The target, RNA-binding protein KhpA from an Acidobacteriota bacterium: MSLDGRMRAFLESVVRALVEKPDSARVEVLDGRRATRFLLHVDPEDRGQVIGKEGLTIRALRTLVEISAHRHRRRFEVEIPD
The starting binder, a 63-residue minibinder: MSEEEEYRLFAEAMKIIKEFVLKKAEKIDDPEEKEKYLNTFISALKTLREIPPDFMERYEKEQ

The site on KhpA is mostly helical. Its middle is greasy, with A9, F10, V14, A60, L61, L64 and I67 among the residues on offer. Positive charge sits toward one side, at R6 and R71, with H70 and H72 nearby. At the other side, a helix ends around A17 and L18 and runs into a loop at V19 and E20. The binder lays two helices across this surface, followed by a loop and a short third helix. No one has measured binding for anything shown here: the structures and the outcomes are all computed. Each candidate below is compared with the incumbent, meaning the best design so far.

Consider Y to T at position 37. Does it raise, lower, or preserve binding to the target? Y37 sits on the binder's second helix, where its side chain hydrogen-bonds to the backbone of the target's A17 and its ring rests against the same residue.

Result: it is predicted to raise binding, and the candidate becomes the incumbent. T37 makes only slight contact with A17, but its neighbors on helix 1 do more: V21 now packs on A17 and L18, and I17 reaches L64. A likely reason is that the smaller side chain lets the helices settle closer to the target.

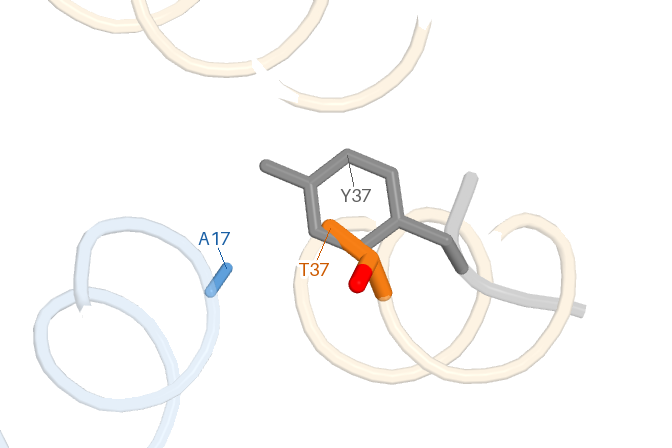
Y37T in close-up, with the old side chain in gray, the new one in orange and the target's A17 in blue. Throughout, dashed lines are the polar contacts of just the one model drawn; the text goes by what most predictions agree on, which may be fewer bonds.

What happens to affinity for the target when K to I at position 24 and T to W at position 37 are introduced together? K24, on helix 1, hydrogen-bonds through its side chain to the backbone of A17 and V19 and lies against L18. T37 has only light contact with A17.

Result: affinity is predicted to fall steeply, so the incumbent stays. I24 still packs on L18, but both hydrogen bonds are gone, since an isoleucine side chain cannot form them. W37 does pack on A17. F20 lets go of L18 and Q49 and shifts to T57. The pair alone can't say which mutation does the harm.

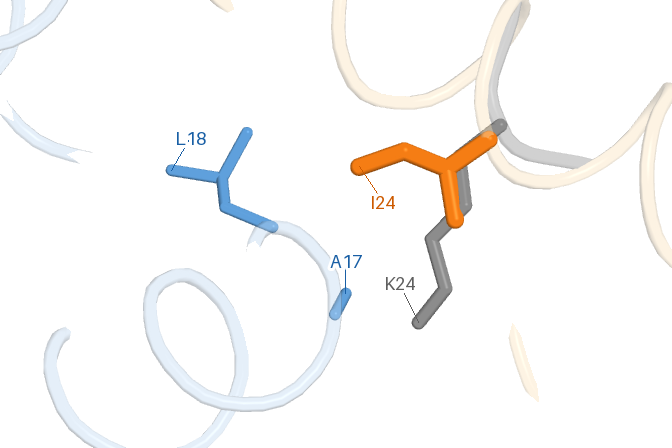
K24I in close-up, with the old binder laid onto the new pose and the target's A17 and L18 drawn.

Does the D to P variant at position 54 bind the target less well than the incumbent? D54 is on the short third helix and has no lasting contact with the target.

Result: no, it is predicted to bind about as well, and the incumbent stays. P54 doesn't touch the target either. Around it, F55 gains I67 and T47 gains R6, while F41 loses A17. With no contact at the mutated position to win or lose, a small effect is unsurprising.

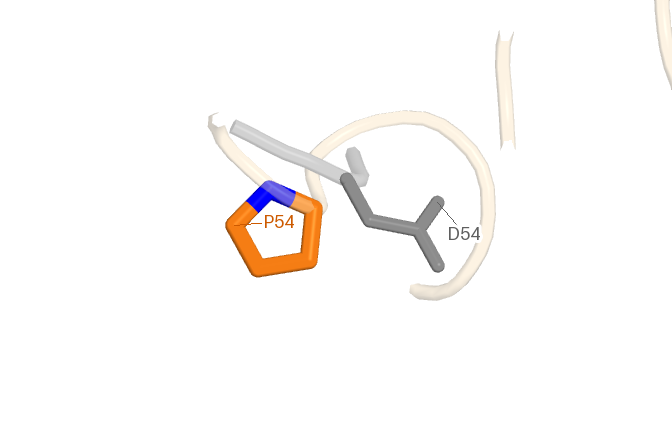
D54P in close-up, where no target residue is near enough to be drawn.

Assuming the S to Q variant at position 43 were built, would it beat the incumbent at binding the target? S43, on helix 2, makes marginal contact with the target's S13.

Result: probably not; the two are predicted to be about even, and the incumbent stays. Q43 is longer, yet its contact with S13 is just as marginal. V21 loses L18. The added length seems to find nothing to hold.

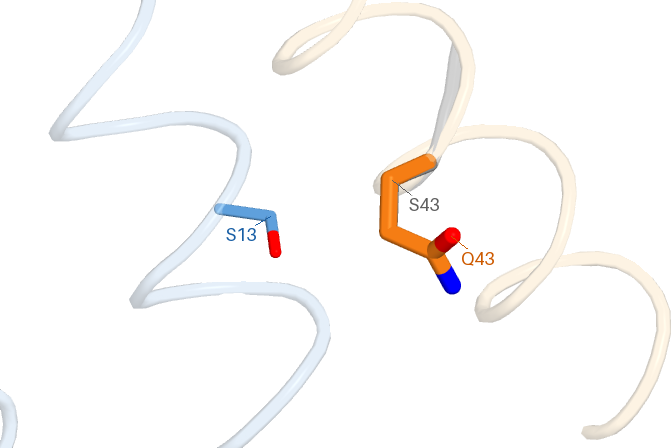
S43Q in close-up, beside the target's S13.

So if I introduce K to E at position 24, does binding go down? This is the helix 1 lysine that hydrogen-bonds to the backbone of A17 and V19 and packs on L18.

Result: yes, it is predicted to drop sharply, and the incumbent stays. E24 keeps neither the hydrogen bonds nor L18, and only grazes Q49. F20, V21 and F41 each lose a contact as well. This time the position is tested alone. Losing the lysine's bonds to the loop is the likely cause, and reversing the charge may add to it.

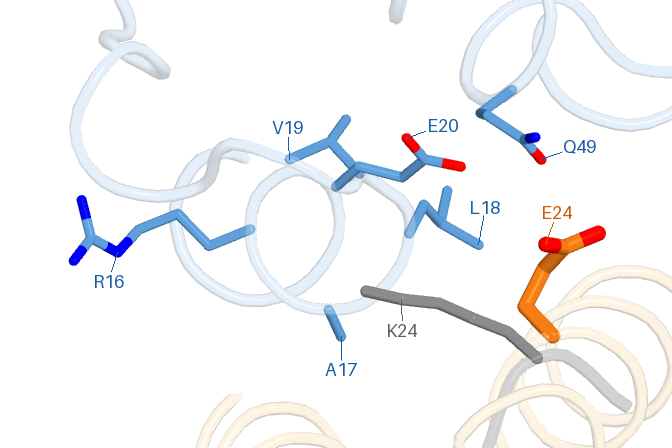
K24E in close-up, with the target's R16, A17, L18, V19, E20 and Q49 around it.

Will A to S at position 44 let the binder engage the target more strongly? A44 is on helix 2, against F10, S13 and V14.

Result: no, about as strongly, by prediction, and the incumbent stays. S44 touches the same three residues. V21 gives up A17 and L18, which doesn't show in the outcome. Serine is barely larger than alanine, so it probably fits the same space.

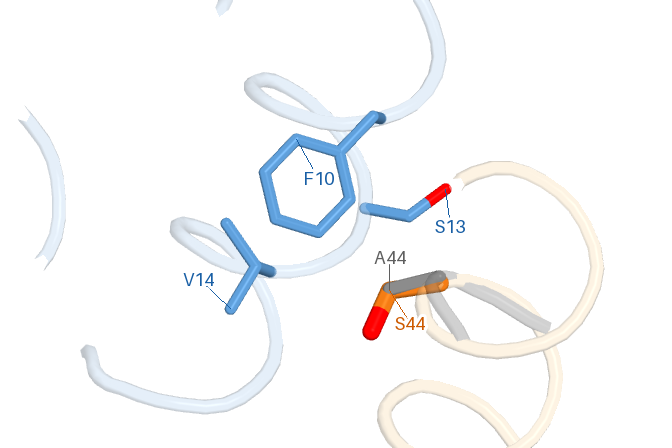
A44S in close-up, against the target's F10, S13 and V14.

Consider T to I at position 47 together with P to N at position 52. Do they raise, lower, or preserve binding to the target? T47, on helix 2, packs on A9 and F10. P52, in the loop after that helix, makes a backbone hydrogen bond to S68 and packs on H72.

Result: they are predicted to raise it, and this candidate becomes the incumbent. I47 keeps A9 and F10 and adds R6. N52 hydrogen-bonds to S68 and R71. Nearby, I51 gains L3 and a backbone hydrogen bond to H72, though E6 loses its salt bridge with R71. A greasier residue by F10 and a more polar one by S68 and R71 both make sense, but the gain can't be divided between them.

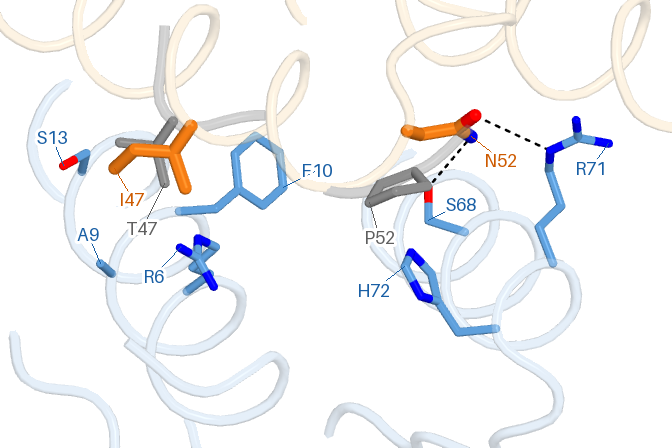
T47I and P52N in close-up, with the target's R6, A9, F10, S13, S68, R71 and H72.

What happens to affinity for the target when N to Y at position 52 is introduced into the binder? N52 is the loop residue now hydrogen-bonded to S68 and R71 and packed on S68.

Result: affinity is predicted to hold about steady, and the incumbent stays. Y52 hydrogen-bonds to the backbone of L64 and S68, and its ring packs on I67, S68 and R71. E6 regains R71, but F10 loses I67, M14 loses L64 and I51 loses L3. The larger ring's new contacts are probably offset by those losses.

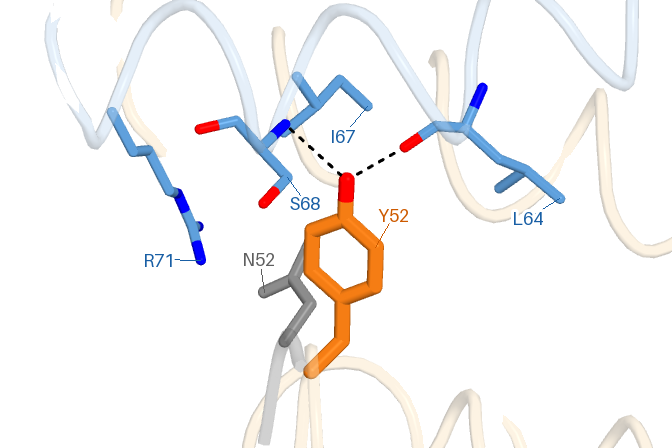
N52Y in close-up, near the target's L64, I67, S68 and R71.

Does the variant with I to E at position 47 and D to Q at position 54 bind the target less well than the incumbent? I47 packs on R6, A9 and F10. D54, on helix 3, now forms a salt bridge with R71.

Result: no, just about as well, by prediction, and the incumbent stays. E47 forms a salt bridge with R6 while still packing on A9 and F10, but E50 loses its own salt bridge with R6. Q54 keeps hold of R71 through a hydrogen bond. One acid seems to have replaced another at R6, which would leave little net change.

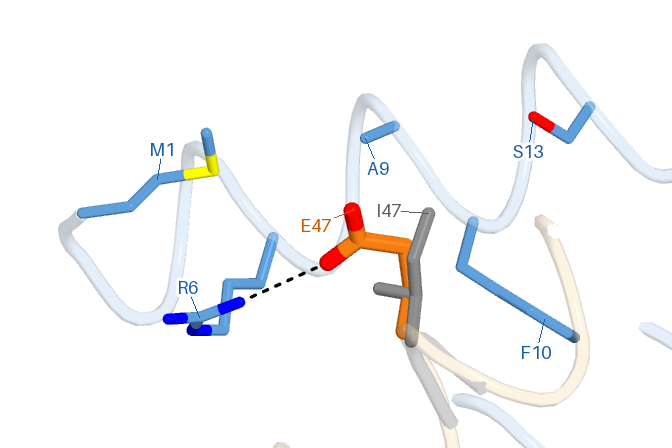
I47E in close-up, with the target's M1, R6, A9, F10 and S13.

Assuming the variant with F to P at position 10 and A to S at position 44 were built, would it beat the incumbent at binding the target? F10 of the binder, on helix 1, packs on L64 and I67. A44 packs on the target's F10, S13 and V14.

Result: probably not; they are predicted to be about even, and the incumbent stays. P10 keeps I67 and swaps L64 for T63, while S44 holds all three of its contacts. M1 picks up H70 as E6 loses its hydrogen bond there. The contacts don't fully explain why so large a change at position 10 costs so little, and proline within a helix is usually a risk.

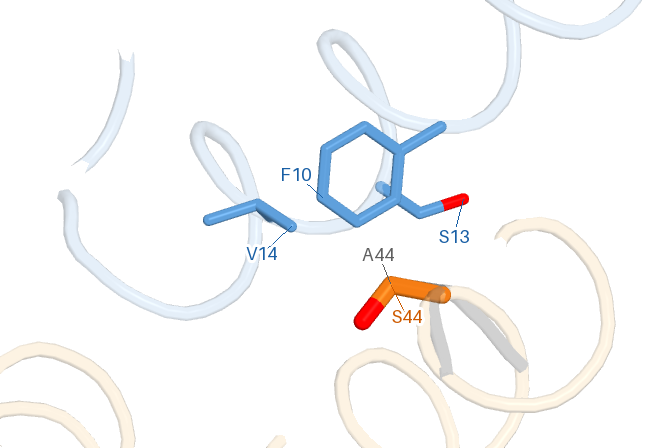
A44S in close-up, in the candidate that also carries F10P, with the target's F10, S13 and V14.

So if I introduce I to F at position 16 and F to L at position 41, does binding go down? I16, on helix 1, packs on L56 and A60. F41, on helix 2, packs on V14.

Result: no, it is predicted to hold about steady, and the incumbent stays. F16 keeps both partners and adds T57. L41 loses V14 and just brushes A17. The bulk gained at 16 may make up for the bulk lost at 41.

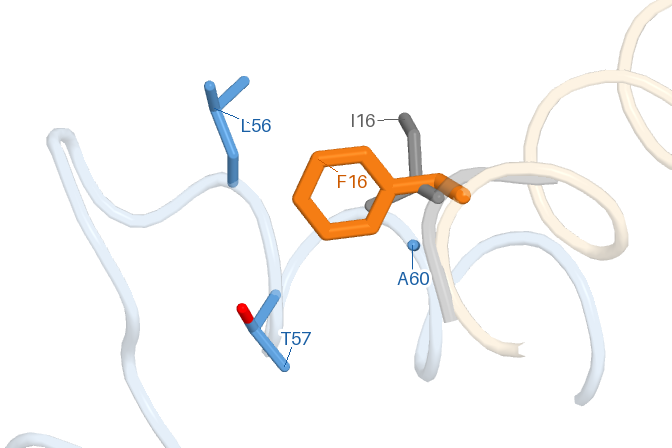
I16F in close-up, over the target's L56, T57 and A60.

Will L to I at position 9 and F to V at position 20 let the binder engage the target more strongly? Both are on helix 1. L9 packs on I67, and F20 on L18 and Q49.

Result: no, about as strongly, by prediction, and the incumbent stays. I9 still packs on I67. V20 keeps L18 but is too small to hold Q49 as well. Both positions stay greasy, which is probably what matters most here.

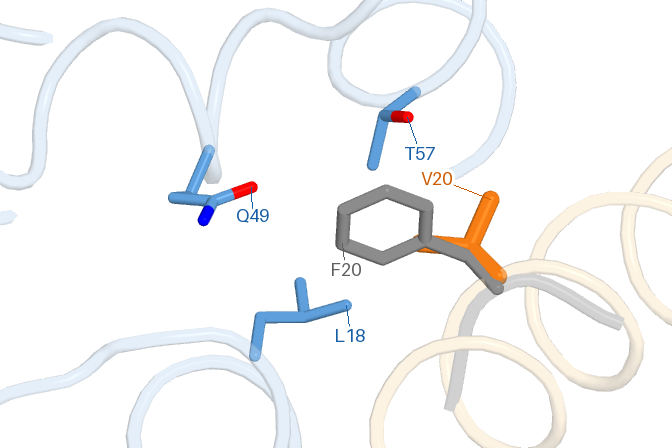
F20V in close-up, with the target's L18, Q49 and T57.

Consider M to V at position 14 with F to I at position 20. Do they raise, lower, or preserve binding to the target? M14 packs on L64, and F20 on L18 and Q49.

Result: they are predicted to roughly preserve it, and the incumbent stays. V14 of the binder still packs on L64, and I20 keeps L18 while trading Q49 for T57. R71 changes partners, gaining E3 and E6 but losing N52 and D54. Again, one greasy side chain seems able to stand in for another.

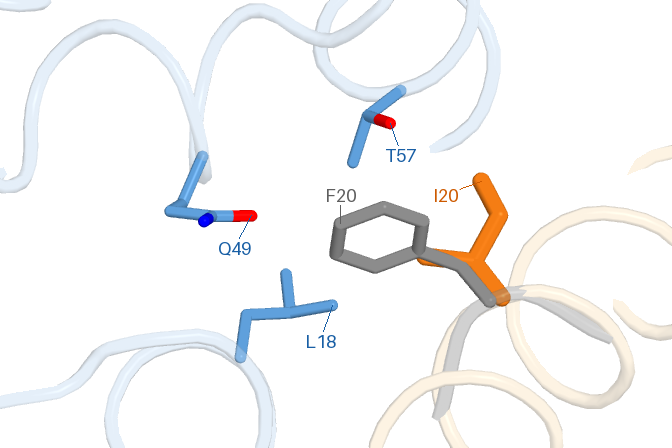
F20I in close-up, in the candidate that also carries M14V, with the target's L18, Q49 and T57.

What happens to affinity for the target when E to K at position 6 and N to H at position 52 are introduced into the binder? E6, on helix 1, hydrogen-bonds to H70. N52 hydrogen-bonds to S68 and R71.

Result: affinity is predicted to stay about level, and the incumbent stays. K6 loses H70 and lies against R71, a residue of like charge. H52 keeps both hydrogen bonds and packs on I67, S68 and R71. The wider contact at 52 may cover for a poorer one at 6.

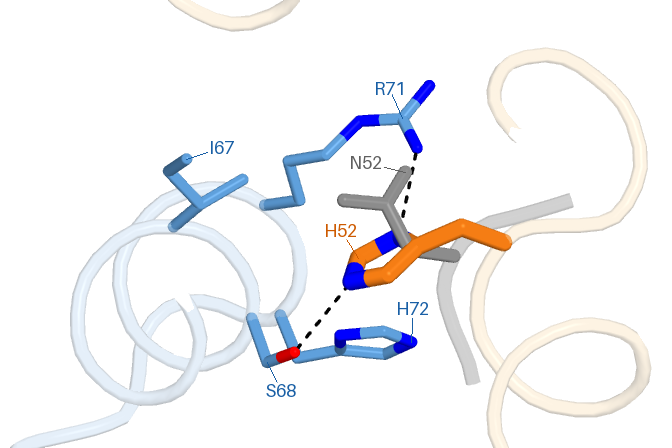
N52H in close-up, with the target's I67, S68, R71 and H72.

Does the variant with I to V at position 17 and E to Y at position 50 bind the target less well than the incumbent? I17, on helix 1, packs on A60 and L61. E50, on helix 2, forms a salt bridge with R6.

Result: no, about as well, by prediction, and the incumbent stays. V17 holds the same two residues. Y50 gives up the salt bridge but packs on R6, and an aromatic ring can sit comfortably against an arginine.

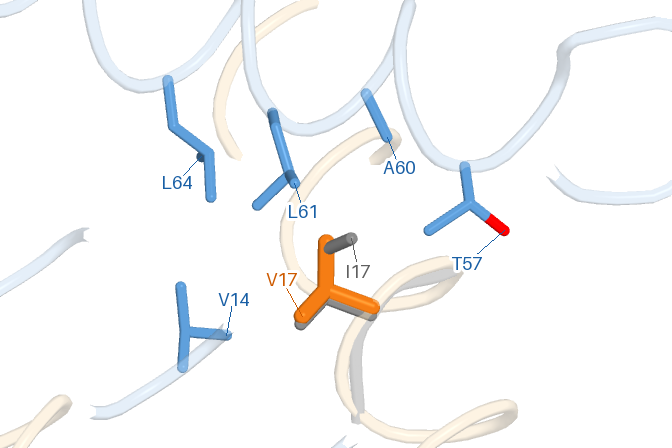
I17V in close-up, with the target's V14, T57, A60, L61 and L64.

Assuming the variant with L to A at position 9 and F to I at position 20 were built, would it beat the incumbent at binding the target? L9 packs on I67, and F20 on L18 and Q49.

Result: probably not; the two are predicted to be about even, and the incumbent stays. A9 is too short to do more than skim T63 and I67. I20 keeps L18 and reaches T57 instead of Q49. The contacts at position 9 clearly shrink, so the level outcome isn't well explained by them.

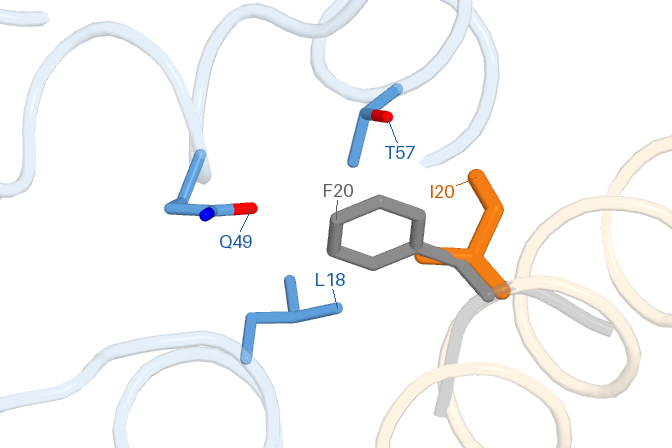
F20I in close-up, in the candidate that also carries L9A, with the target's L18, Q49 and T57.

The best design overall is therefore the starting binder with Y37T, T47I and P52N. It is predicted to bind far better than the start, through an interface that is modelled with confidence.

The final binder: MSEEEEYRLFAEAMKIIKEFVLKKAEKIDDPEEKEKTLNTFISALKILREINPDFMERYEKEQ

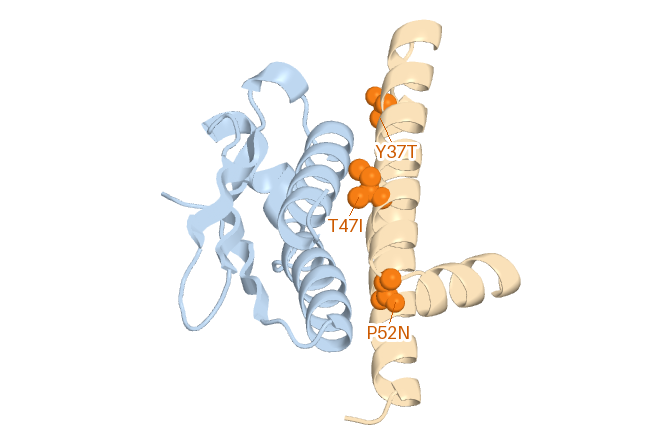
The whole modelled complex, with the target in pale blue, the binder in pale orange and the side chains that differ from the start as orange spheres.

What does this target want from a binder? Above all, the predictions favor a lysine at position 24, reaching the backbone of A17 and V19. Glutamate there is sharply worse on its own, and isoleucine is sharply worse alongside T37W. Avoid giving up those hydrogen bonds.

Along helix 1, positions 9, 10, 13, 14, 16, 17 and 20 cover the greasy middle of the site, from I67 to L18. They call for nonpolar side chains, but the exact shape looks forgiving: the swaps tried at all of these but 13, which was never changed, come out about level, though always in pairs. On helix 2, position 37 favors threonine over tyrosine. Tryptophan there was tried only with K24I, so its own effect is unknown. Position 44 suits something small, alanine or serine.

Near R6, position 47 can be isoleucine or, paired with D54Q, glutamate, and position 50 can be an acid or perhaps an aromatic. At position 52, asparagine, tyrosine and histidine all hydrogen-bond at S68 and come out about level. Asparagine arrived with T47I, so its own share of that gain stays open. Positions 6 and 54 can add polar contacts to H70 and R71, but no change there moves the prediction much.